The starting design is a helical minibinder of 77 residues, and its target is a DUF6292 domain-containing protein from Pseudonocardiaceae. All structures and binding outcomes here are computed, not measured.

Target: MPARRPQTLDAVWDYLAEVTAALGVGLESCTVDHDSPVSAYVALDERLPRHPERDVALLWDEIHGWAVAIETHSGEDLIVLRYLGGNTATPPPGRVARFVKALRENDDSVGQLTPPALPAAQS

Starting binder: MTFFERLLSMPGDPEANPDKAARVLRYRFRKYPEAREAARRIRRYIRENDMSSPELRRRVREMLAEEIDRLEELERQ

The predicted pose of the binder on its target:
């Protein structure tokens, strides 16, 4: 397989706008890192029941897709709790929103603990 | 392109959610301990003040801009 090509900046932001709308957060909550692989950070409002003292974020990259993470108290690290998984790095926004909701409900059956093996991005 | 779009890759308006903007700053400059301290100071200010006030949200935007200038200077060194 050839090296994965980064998505265009406009396409990533268009997708993030749809996902953030589904999550009920604004674009002031997210940023994109244009290095390879392209990645994004989305700050979430609500905490998780098993980590009530930690800020929660979604992380995305074009290789592994979405993950939910907690931020350490000092802000030094992000600890990935679960990856969404599936067969694409860019699932429909509603699926990302349902993933976050399930984790807020302490539903351990969604997502996966290990980075997924996702297919190469489409051209 | 706004100052925040360029330096934080954040097209949203930081005054819409100042706490989230501070977290984006922390993430963008996470390599530098100064970013964690800046975000901590700003988030403390947010907790201690009435963010329903547009004036106070604008003040936080100004604090963010000042910290971004400092952090960008560190990145250039």
């Amino acid at each position: 397989m050839p090296a994965r090509r980064p998505q265009t900046l406009d396409a990533v932001w268009d997708y993030l706008a749809e996902v953030t709308a589904a999550l009920g957060v604004g674009l002031e909550s997210c940023t994109v890192d244009h290095d390879s692989p392209v990645s994004a950070y989305v700050a979430l409002d609500e905490r998780l029941p098993r980590h009530p003292e930690r800020d929660v974020a979604l992380l995305w990259d074009e290789i592994h897709g979405w993950a939910v993470a907690i931020e350490t108290h000092s802000g030094e690290d992000l600890i990935v709790l679960r990856y969404l998984g599936g067969n694409t790095a860019t699932p429909p926004p509603g699926r990302v929103a349902r993933f976050v909701k399930a984790l807020r409900e302490n539903d351990d059956s969604v997502g996966q603990l290990t980075p997924p093996a996702l297919p190469a991005a489409q051209s | 392109m706004t100052f925040f779009e360029r330096l934080l890759s954040m097209p949203g308006d930081p005054e819409a959610n100042p706490d989230k903007a501070a977290r984006v700053l922390r993430y963008r400059f996470r390599k530098y301990p100064e970013a964690r301290e800046a975000a901590r100071r700003i988030r403390r200010y947010i907790r201690e003040n009435d963010m329903s006030s547009p004036e106070l949200r604008r003040r936080v935007r100004e604090m963010l801009a000042e910290e971004i200038d400092r952090l960008e200077e560190l990145e250039r060194q």

The binder's second helix lies across the target's strands. Its Lys20 forms a salt bridge with target Asp45, its Arg23 and Arg26 pair with target Asp55 and Glu71, and its Val24 and Tyr27 pack nearby. The third helix adds Arg36 and Arg43. Each step changes the baseline, meaning the best binder so far.

## Step 1: Ser9 and Arg43

Q: Binder Ser9, in the first helix, has no steady contact; Arg43 pairs with target Asp55 near target Arg47. Does changing serine 9 to alanine and arginine 43 to glutamine gain or lose affinity?

A: It loses much of its predicted affinity. Ala9 grazes target Trp13, and Gln43 only brushes Asp55. The lost salt bridge may be responsible, although the binder's own Arg47 now pairs with Asp55.

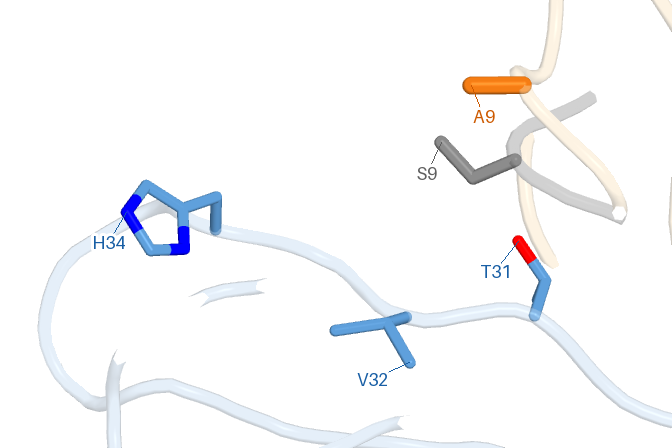
Serine 9 (gray) to alanine (orange), with target Thr31, Val32 and His34 (blue). Dashes in these pictures mark polar contacts in a single prediction; the discussion ignores those that don't recur across predictions.

## Step 2: Arg23 and Arg43

Q: Both binder arginines pair with target Asp55. Arg23 also reaches target Glu71 and hydrogen-bonds to the backbone of target Leu44 and Val56. Will changing arginine 23 to methionine and arginine 43 to serine strengthen binding?

A: No, predicted binding is far weaker, and the binder cannot be placed reliably. Removing two positive charges from beside an acidic patch is the likely cause.

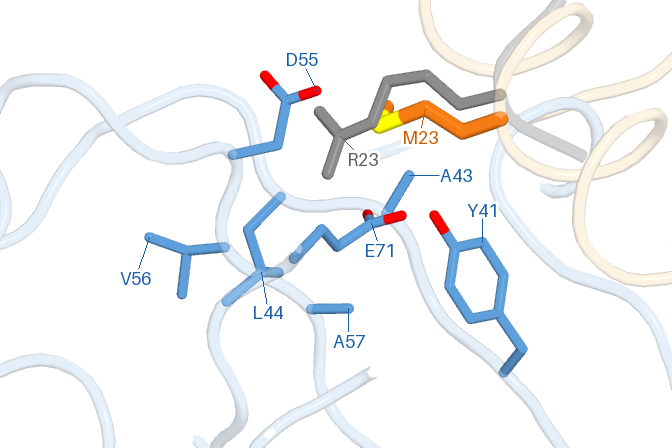
Arginine 23 to methionine, overlaid on the earlier pose, with target Asp55 and Glu71.

## Step 3: Arg23

Q: Does changing only arginine 23 to tyrosine, at the center of those salt bridges and backbone bonds, cost any binding?

A: Yes, a great deal in the prediction, and no dependable pose emerges. Tyrosine presumably cannot replace arginine's charge and multiple hydrogen-bond donors.

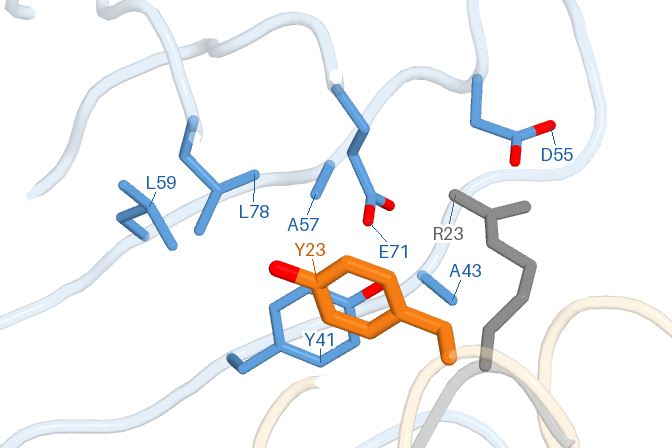
Arginine 23 to tyrosine, overlaid on the earlier pose, with target Tyr41, Asp55 and Glu71.

## Step 4: Leu8 and Tyr27

Q: Binder Leu8, in the first helix, has no steady contact, while Tyr27 rests against target Thr31, Tyr41, Leu59 and Leu78. Is binding preserved on changing leucine 8 to phenylalanine and tyrosine 27 to glycine?

A: Yes, predicted binding is essentially preserved, and the baseline stays. Phe8 finds no partner, and Gly27 keeps little packing. The binder shifts, however, and its Arg26, Arg30 and Arg36 gain polar contacts with the target's Glu76 backbone, Ser39 and Asp77, respectively, which may compensate.

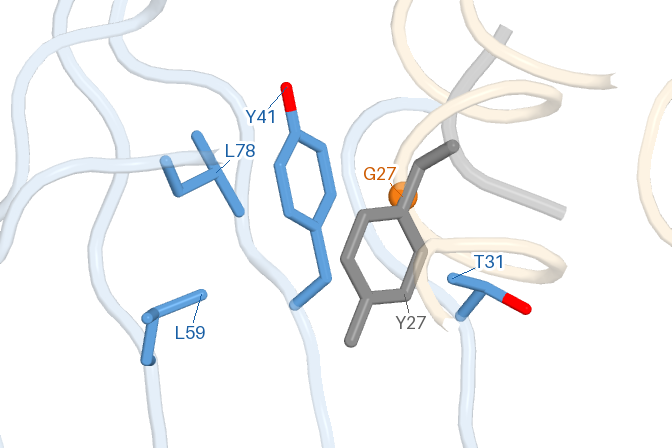
Tyrosine 27 to glycine, with target Thr31, Tyr41, Leu59 and Leu78.

## Step 5: Leu8 and Arg36

Q: Binder Leu8 is off the interface, and Arg36 leans on target loop residues Gly75 and Glu76. Does changing leucine 8 to alanine and arginine 36 to leucine undermine the baseline?

A: No, modelled binding keeps pace, though neither change is kept. Leu36 still lies against Glu76, suggesting that this contact needs no positive charge.

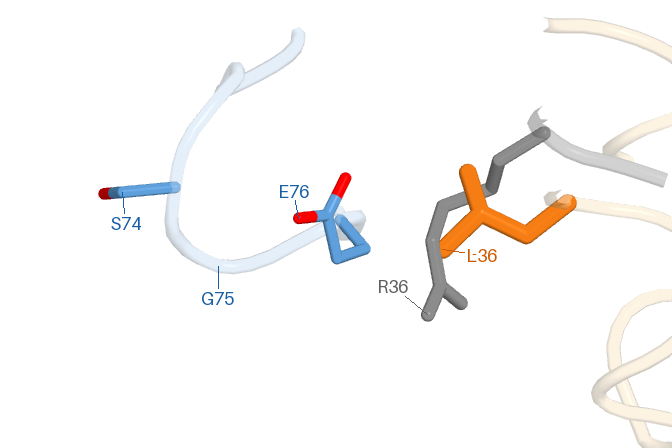
Arginine 36 to leucine, with target Ser74, Gly75 and Glu76.

## Step 6: Tyr27 and Tyr45

Q: Binder Tyr27 covers the patch around target Tyr41; Tyr45, in the third helix, has no steady contact. True or false: changing tyrosine 27 to arginine and tyrosine 45 to phenylalanine weakens binding.

A: False; predicted binding improves, and both changes enter the baseline. Arg27 packs against target Thr31 and Tyr41, while Phe45 stays off the interface. Extra positive charge may suit this acidic target, but neither change is tested alone.

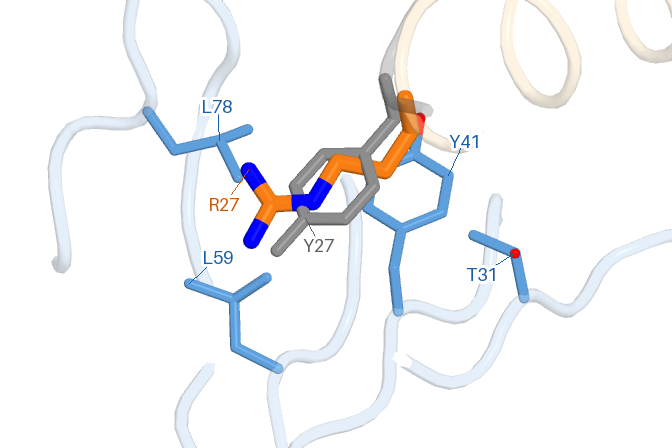
Tyrosine 27 to arginine, with target Thr31, Tyr41, Leu59 and Leu78.

## Step 7: Ala16

Q: Binder Ala16, early in the second helix, makes no lasting contact. Does changing alanine 16 to threonine raise or lower affinity?

A: Neither; predicted affinity is conserved, probably because threonine also finds no partner. The baseline stands.

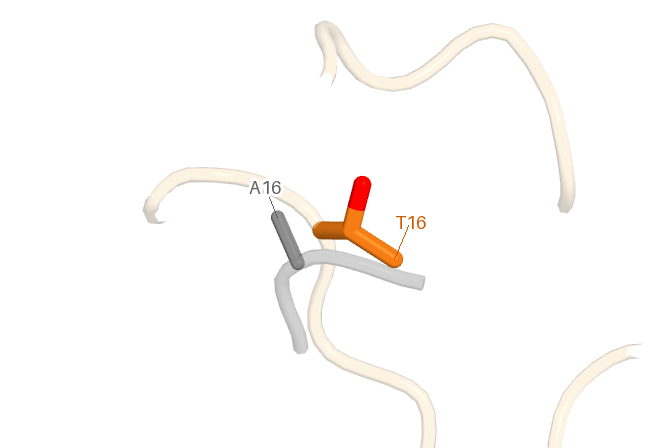
Alanine 16 to threonine, with no target residue close enough to draw.

## Step 8: Phe4 and Pro11

Q: Neither Phe4, in the binder's first helix, nor Pro11, in the following loop, steadily touches the target. Will changing phenylalanine 4 to arginine and proline 11 to lysine let the binder engage more strongly?

A: Yes, more strongly by prediction, and both are kept. Neither new residue makes a steady contact, though binder Lys20 gains packing against target Asp45. Long-range attraction to the acidic target is one possible explanation.

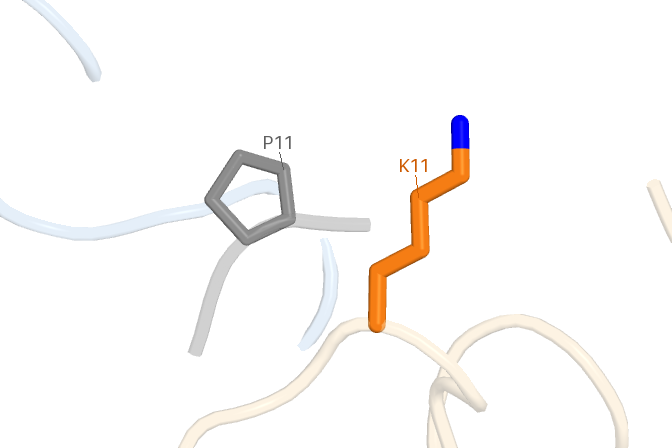
Proline 11 to lysine, with the old binder overlaid on the new pose and no target residue close enough to draw.

## Step 9: Lys20 and Arg23

Q: Binder Lys20 bonds to target Ser29 and Asp45, and Arg23 to target Asp55 and Glu71. Does changing lysine 20 to leucine and arginine 23 to glutamate cost anything?

A: Yes, computed binding falls sharply, leaving the pose uncertain. Leucine cannot form lysine's polar bonds, and glutamate probably repels the target's acids.

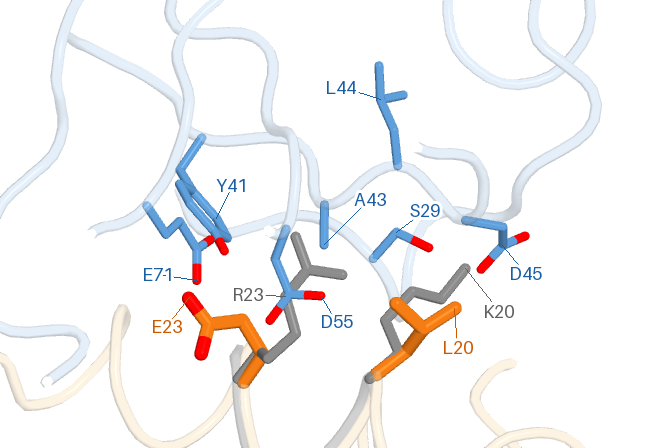
Lysine 20 to leucine and arginine 23 to glutamate, overlaid on the earlier pose, with target Ser29, Asp45, Asp55 and Glu71.

## Step 10: Leu7 and Arg43

Q: Binder Leu7, in the first helix, grazes target Glu28, and Arg43 pairs with target Asp55. Is binding preserved on changing leucine 7 to phenylalanine and arginine 43 to glutamate?

A: No, predicted binding is reduced. Phe7 still only grazes Glu28, Glu43 has no steady partner, and binder Arg26 loses its bridge to target Glu71. As in step 1, the Asp55 pairing seems worth Arg43's closeness to the target's positive Arg47.

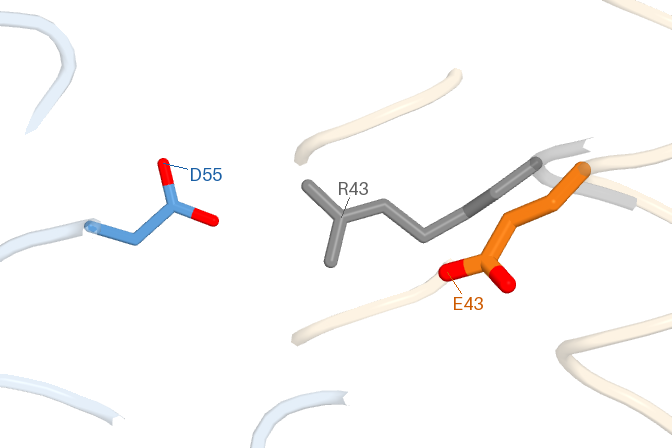
Arginine 43 to glutamate, with target Asp55.

## Step 11: Asn17

Q: Asn17, in the binder's second helix, brushes target Asp45. Does changing asparagine 17 to lysine undermine binding?

A: No, it is expected to keep pace, and the baseline stays. Lys17 also just skims Asp45, forming no salt bridge, which may explain the lack of gain.

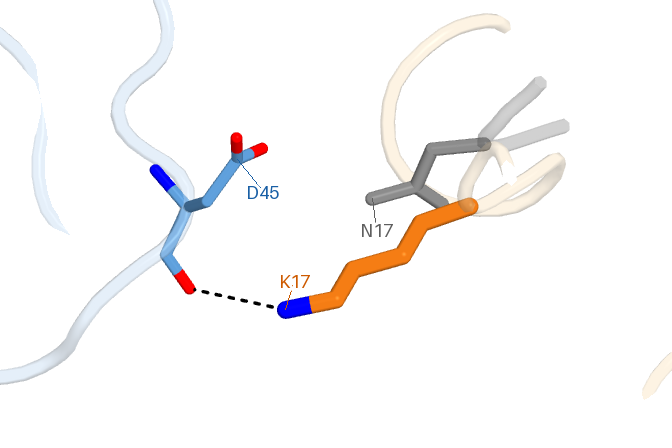
Asparagine 17 to lysine, with target Asp45.

## Step 12: Lys20 and Leu56

Q: Binder Lys20 touches target Ser29, Ala43 and Asp45; Leu56, in the fourth helix, is off the interface. True or false: changing lysine 20 to arginine and leucine 56 to valine weakens binding.

A: False; it is predicted to bind about as well, and neither is kept. Arg20 retains lysine's partners and adds target Val25 and Glu28. Binder Asp13 now sits near Glu28, and their repulsion may offset any benefit.

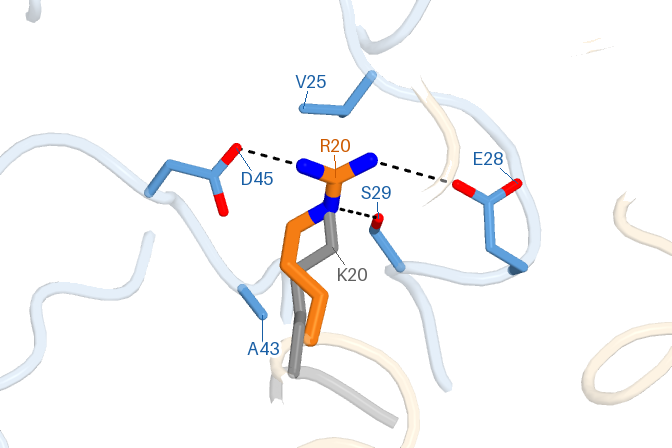
Lysine 20 to arginine, with target Val25, Glu28, Ser29 and Asp45.

## Step 13: Lys11 and Arg27

Q: Binder Lys11 has no steady contact, and Arg27 rests on target Thr31 and Tyr41. Does reverting lysine 11 to proline and arginine 27 to tyrosine gain or lose affinity?

A: Neither; computed affinity is conserved, and the baseline stands. Tyr27 regains target Leu59 and Leu78, so packing may substitute for charge. Alternatively, the earlier gains may owe something to binder Arg4 and Phe45, which remain.

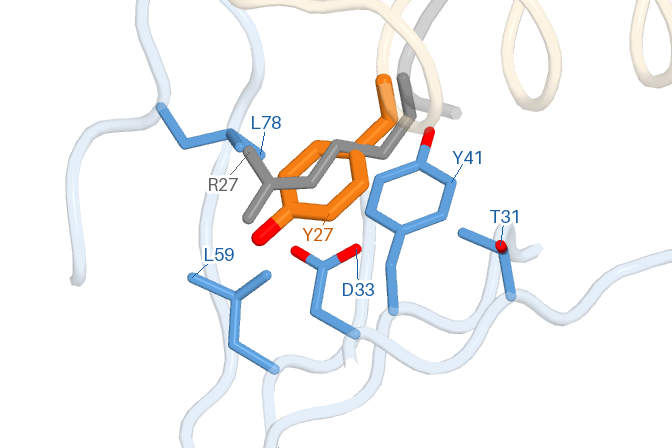
Arginine 27 to tyrosine, with target Thr31, Tyr41, Leu59 and Leu78.

## Step 14: Asn17 again

Q: Binder Asn17 lightly touches target Asp45. Will changing asparagine 17 to alanine strengthen binding?

A: Yes, predicted binding is stronger, and Ala17 joins the baseline. It makes no steady contact; binder Lys11 now meets target Glu28, and Lys20 loses packing against Asp45. These contacts do not clearly explain the gain, though alanine may stabilize the helix.

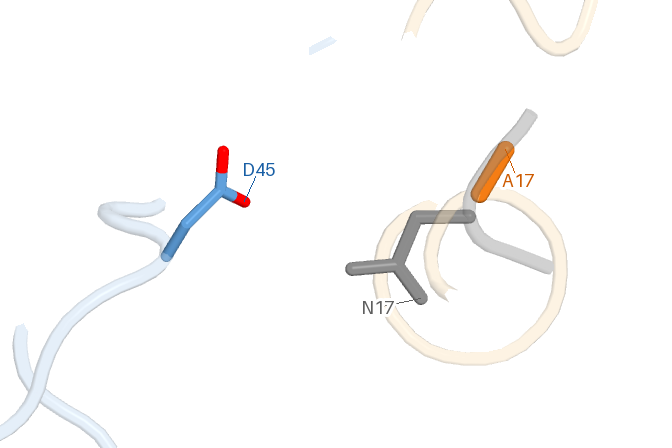
Asparagine 17 to alanine, with target Asp45.

## Step 15: Arg23 and Lys31

Q: Binder Arg23 holds target Asp55, Glu71 and nearby backbone, while loop residue Lys31 pairs with target Asp35. Does changing arginine 23 to threonine and lysine 31 to arginine cost any binding?

A: Yes, the predicted loss is large. Thr23 touches only target Tyr41. Binder Arg31 adds a bridge to target Asp33, and Arg27 one to Glu71, but these apparently cannot replace Arg23's network.

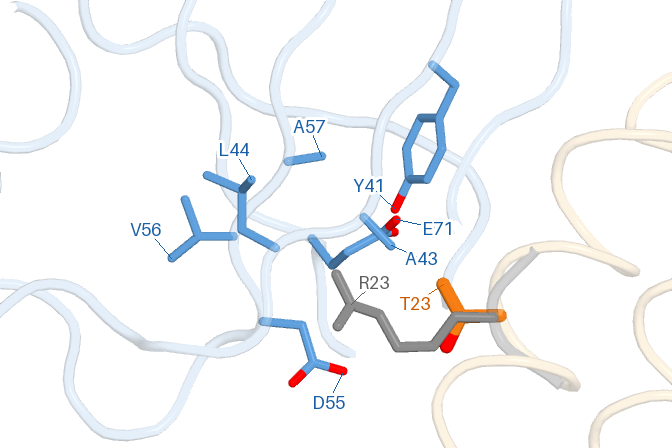
Arginine 23 to threonine, with target Tyr41, Asp55 and Glu71.

## Step 16: Arg27 and Arg30

Q: Binder Arg27 now lies against target Thr31, Tyr41 and Leu78, and loop residue Arg30 pairs with target Asp33. Is binding preserved on changing arginine 27 to phenylalanine and arginine 30 to isoleucine?

A: No, modelled binding is reduced. Phe27 packs against target Tyr41, Leu59 and Leu78, while Ile30 merely skims target Glu76 and Leu78. Since position 27 tolerates tyrosine, the lost Asp33 bridge is the likelier cause.

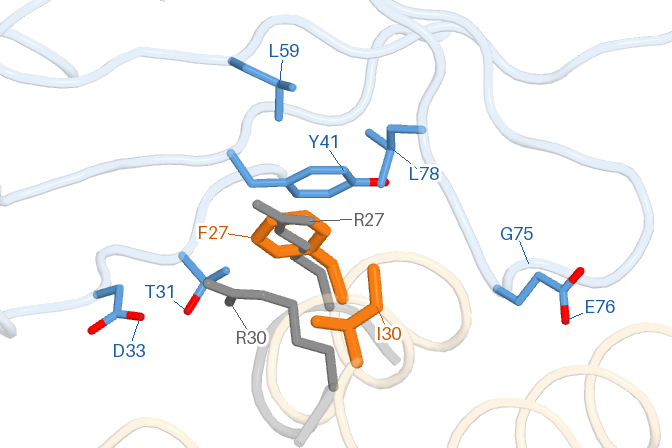
Arginine 27 to phenylalanine and arginine 30 to isoleucine, with target Asp33, Tyr41, Leu59 and Leu78.

## What the target wants

The best design comes from step 14 and is predicted to bind far better than the start. It carries phenylalanine 4 to arginine, proline 11 to lysine, asparagine 17 to alanine, tyrosine 27 to arginine and tyrosine 45 to phenylalanine.

Final binder: MTFRERLLSMKGDPEAAPDKAARVLRRRFRKYPEAREAARRIRRFIRENDMSSPELRRRVREMLAEEIDRLEELERQ

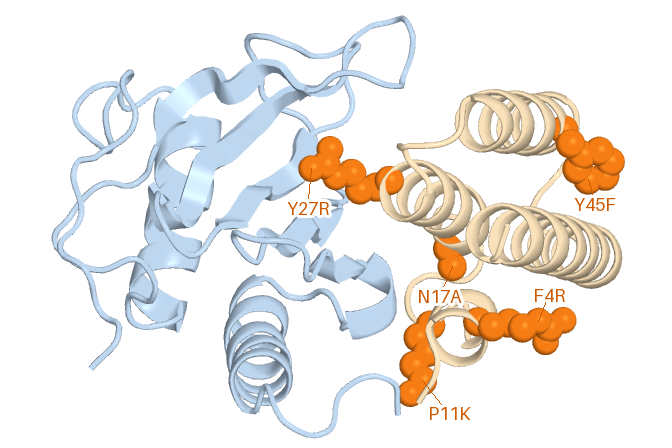
The final complex, with the target pale blue, the binder pale orange and changed side chains as orange spheres.

The predictions favor a positively charged helical face against the target's acidic residues. Above all, they favor arginine at binder position 23, reaching target Asp55, Glu71 and the backbone of Leu44 and Val56. Lysine or arginine at 20 suits target Ser29 and Asp45. Binder Arg43 and Arg30 appear worth keeping for target Asp55 and Asp33, though that evidence comes from paired changes.

Binder position 27 accepts arginine or tyrosine over target Tyr41, and even glycine with a shifted pose. Position 36 tolerates leucine, and alanine is favored at 17. The predictions argue against trading the central salt bridges for neutral or acidic side chains, even when new contacts form elsewhere.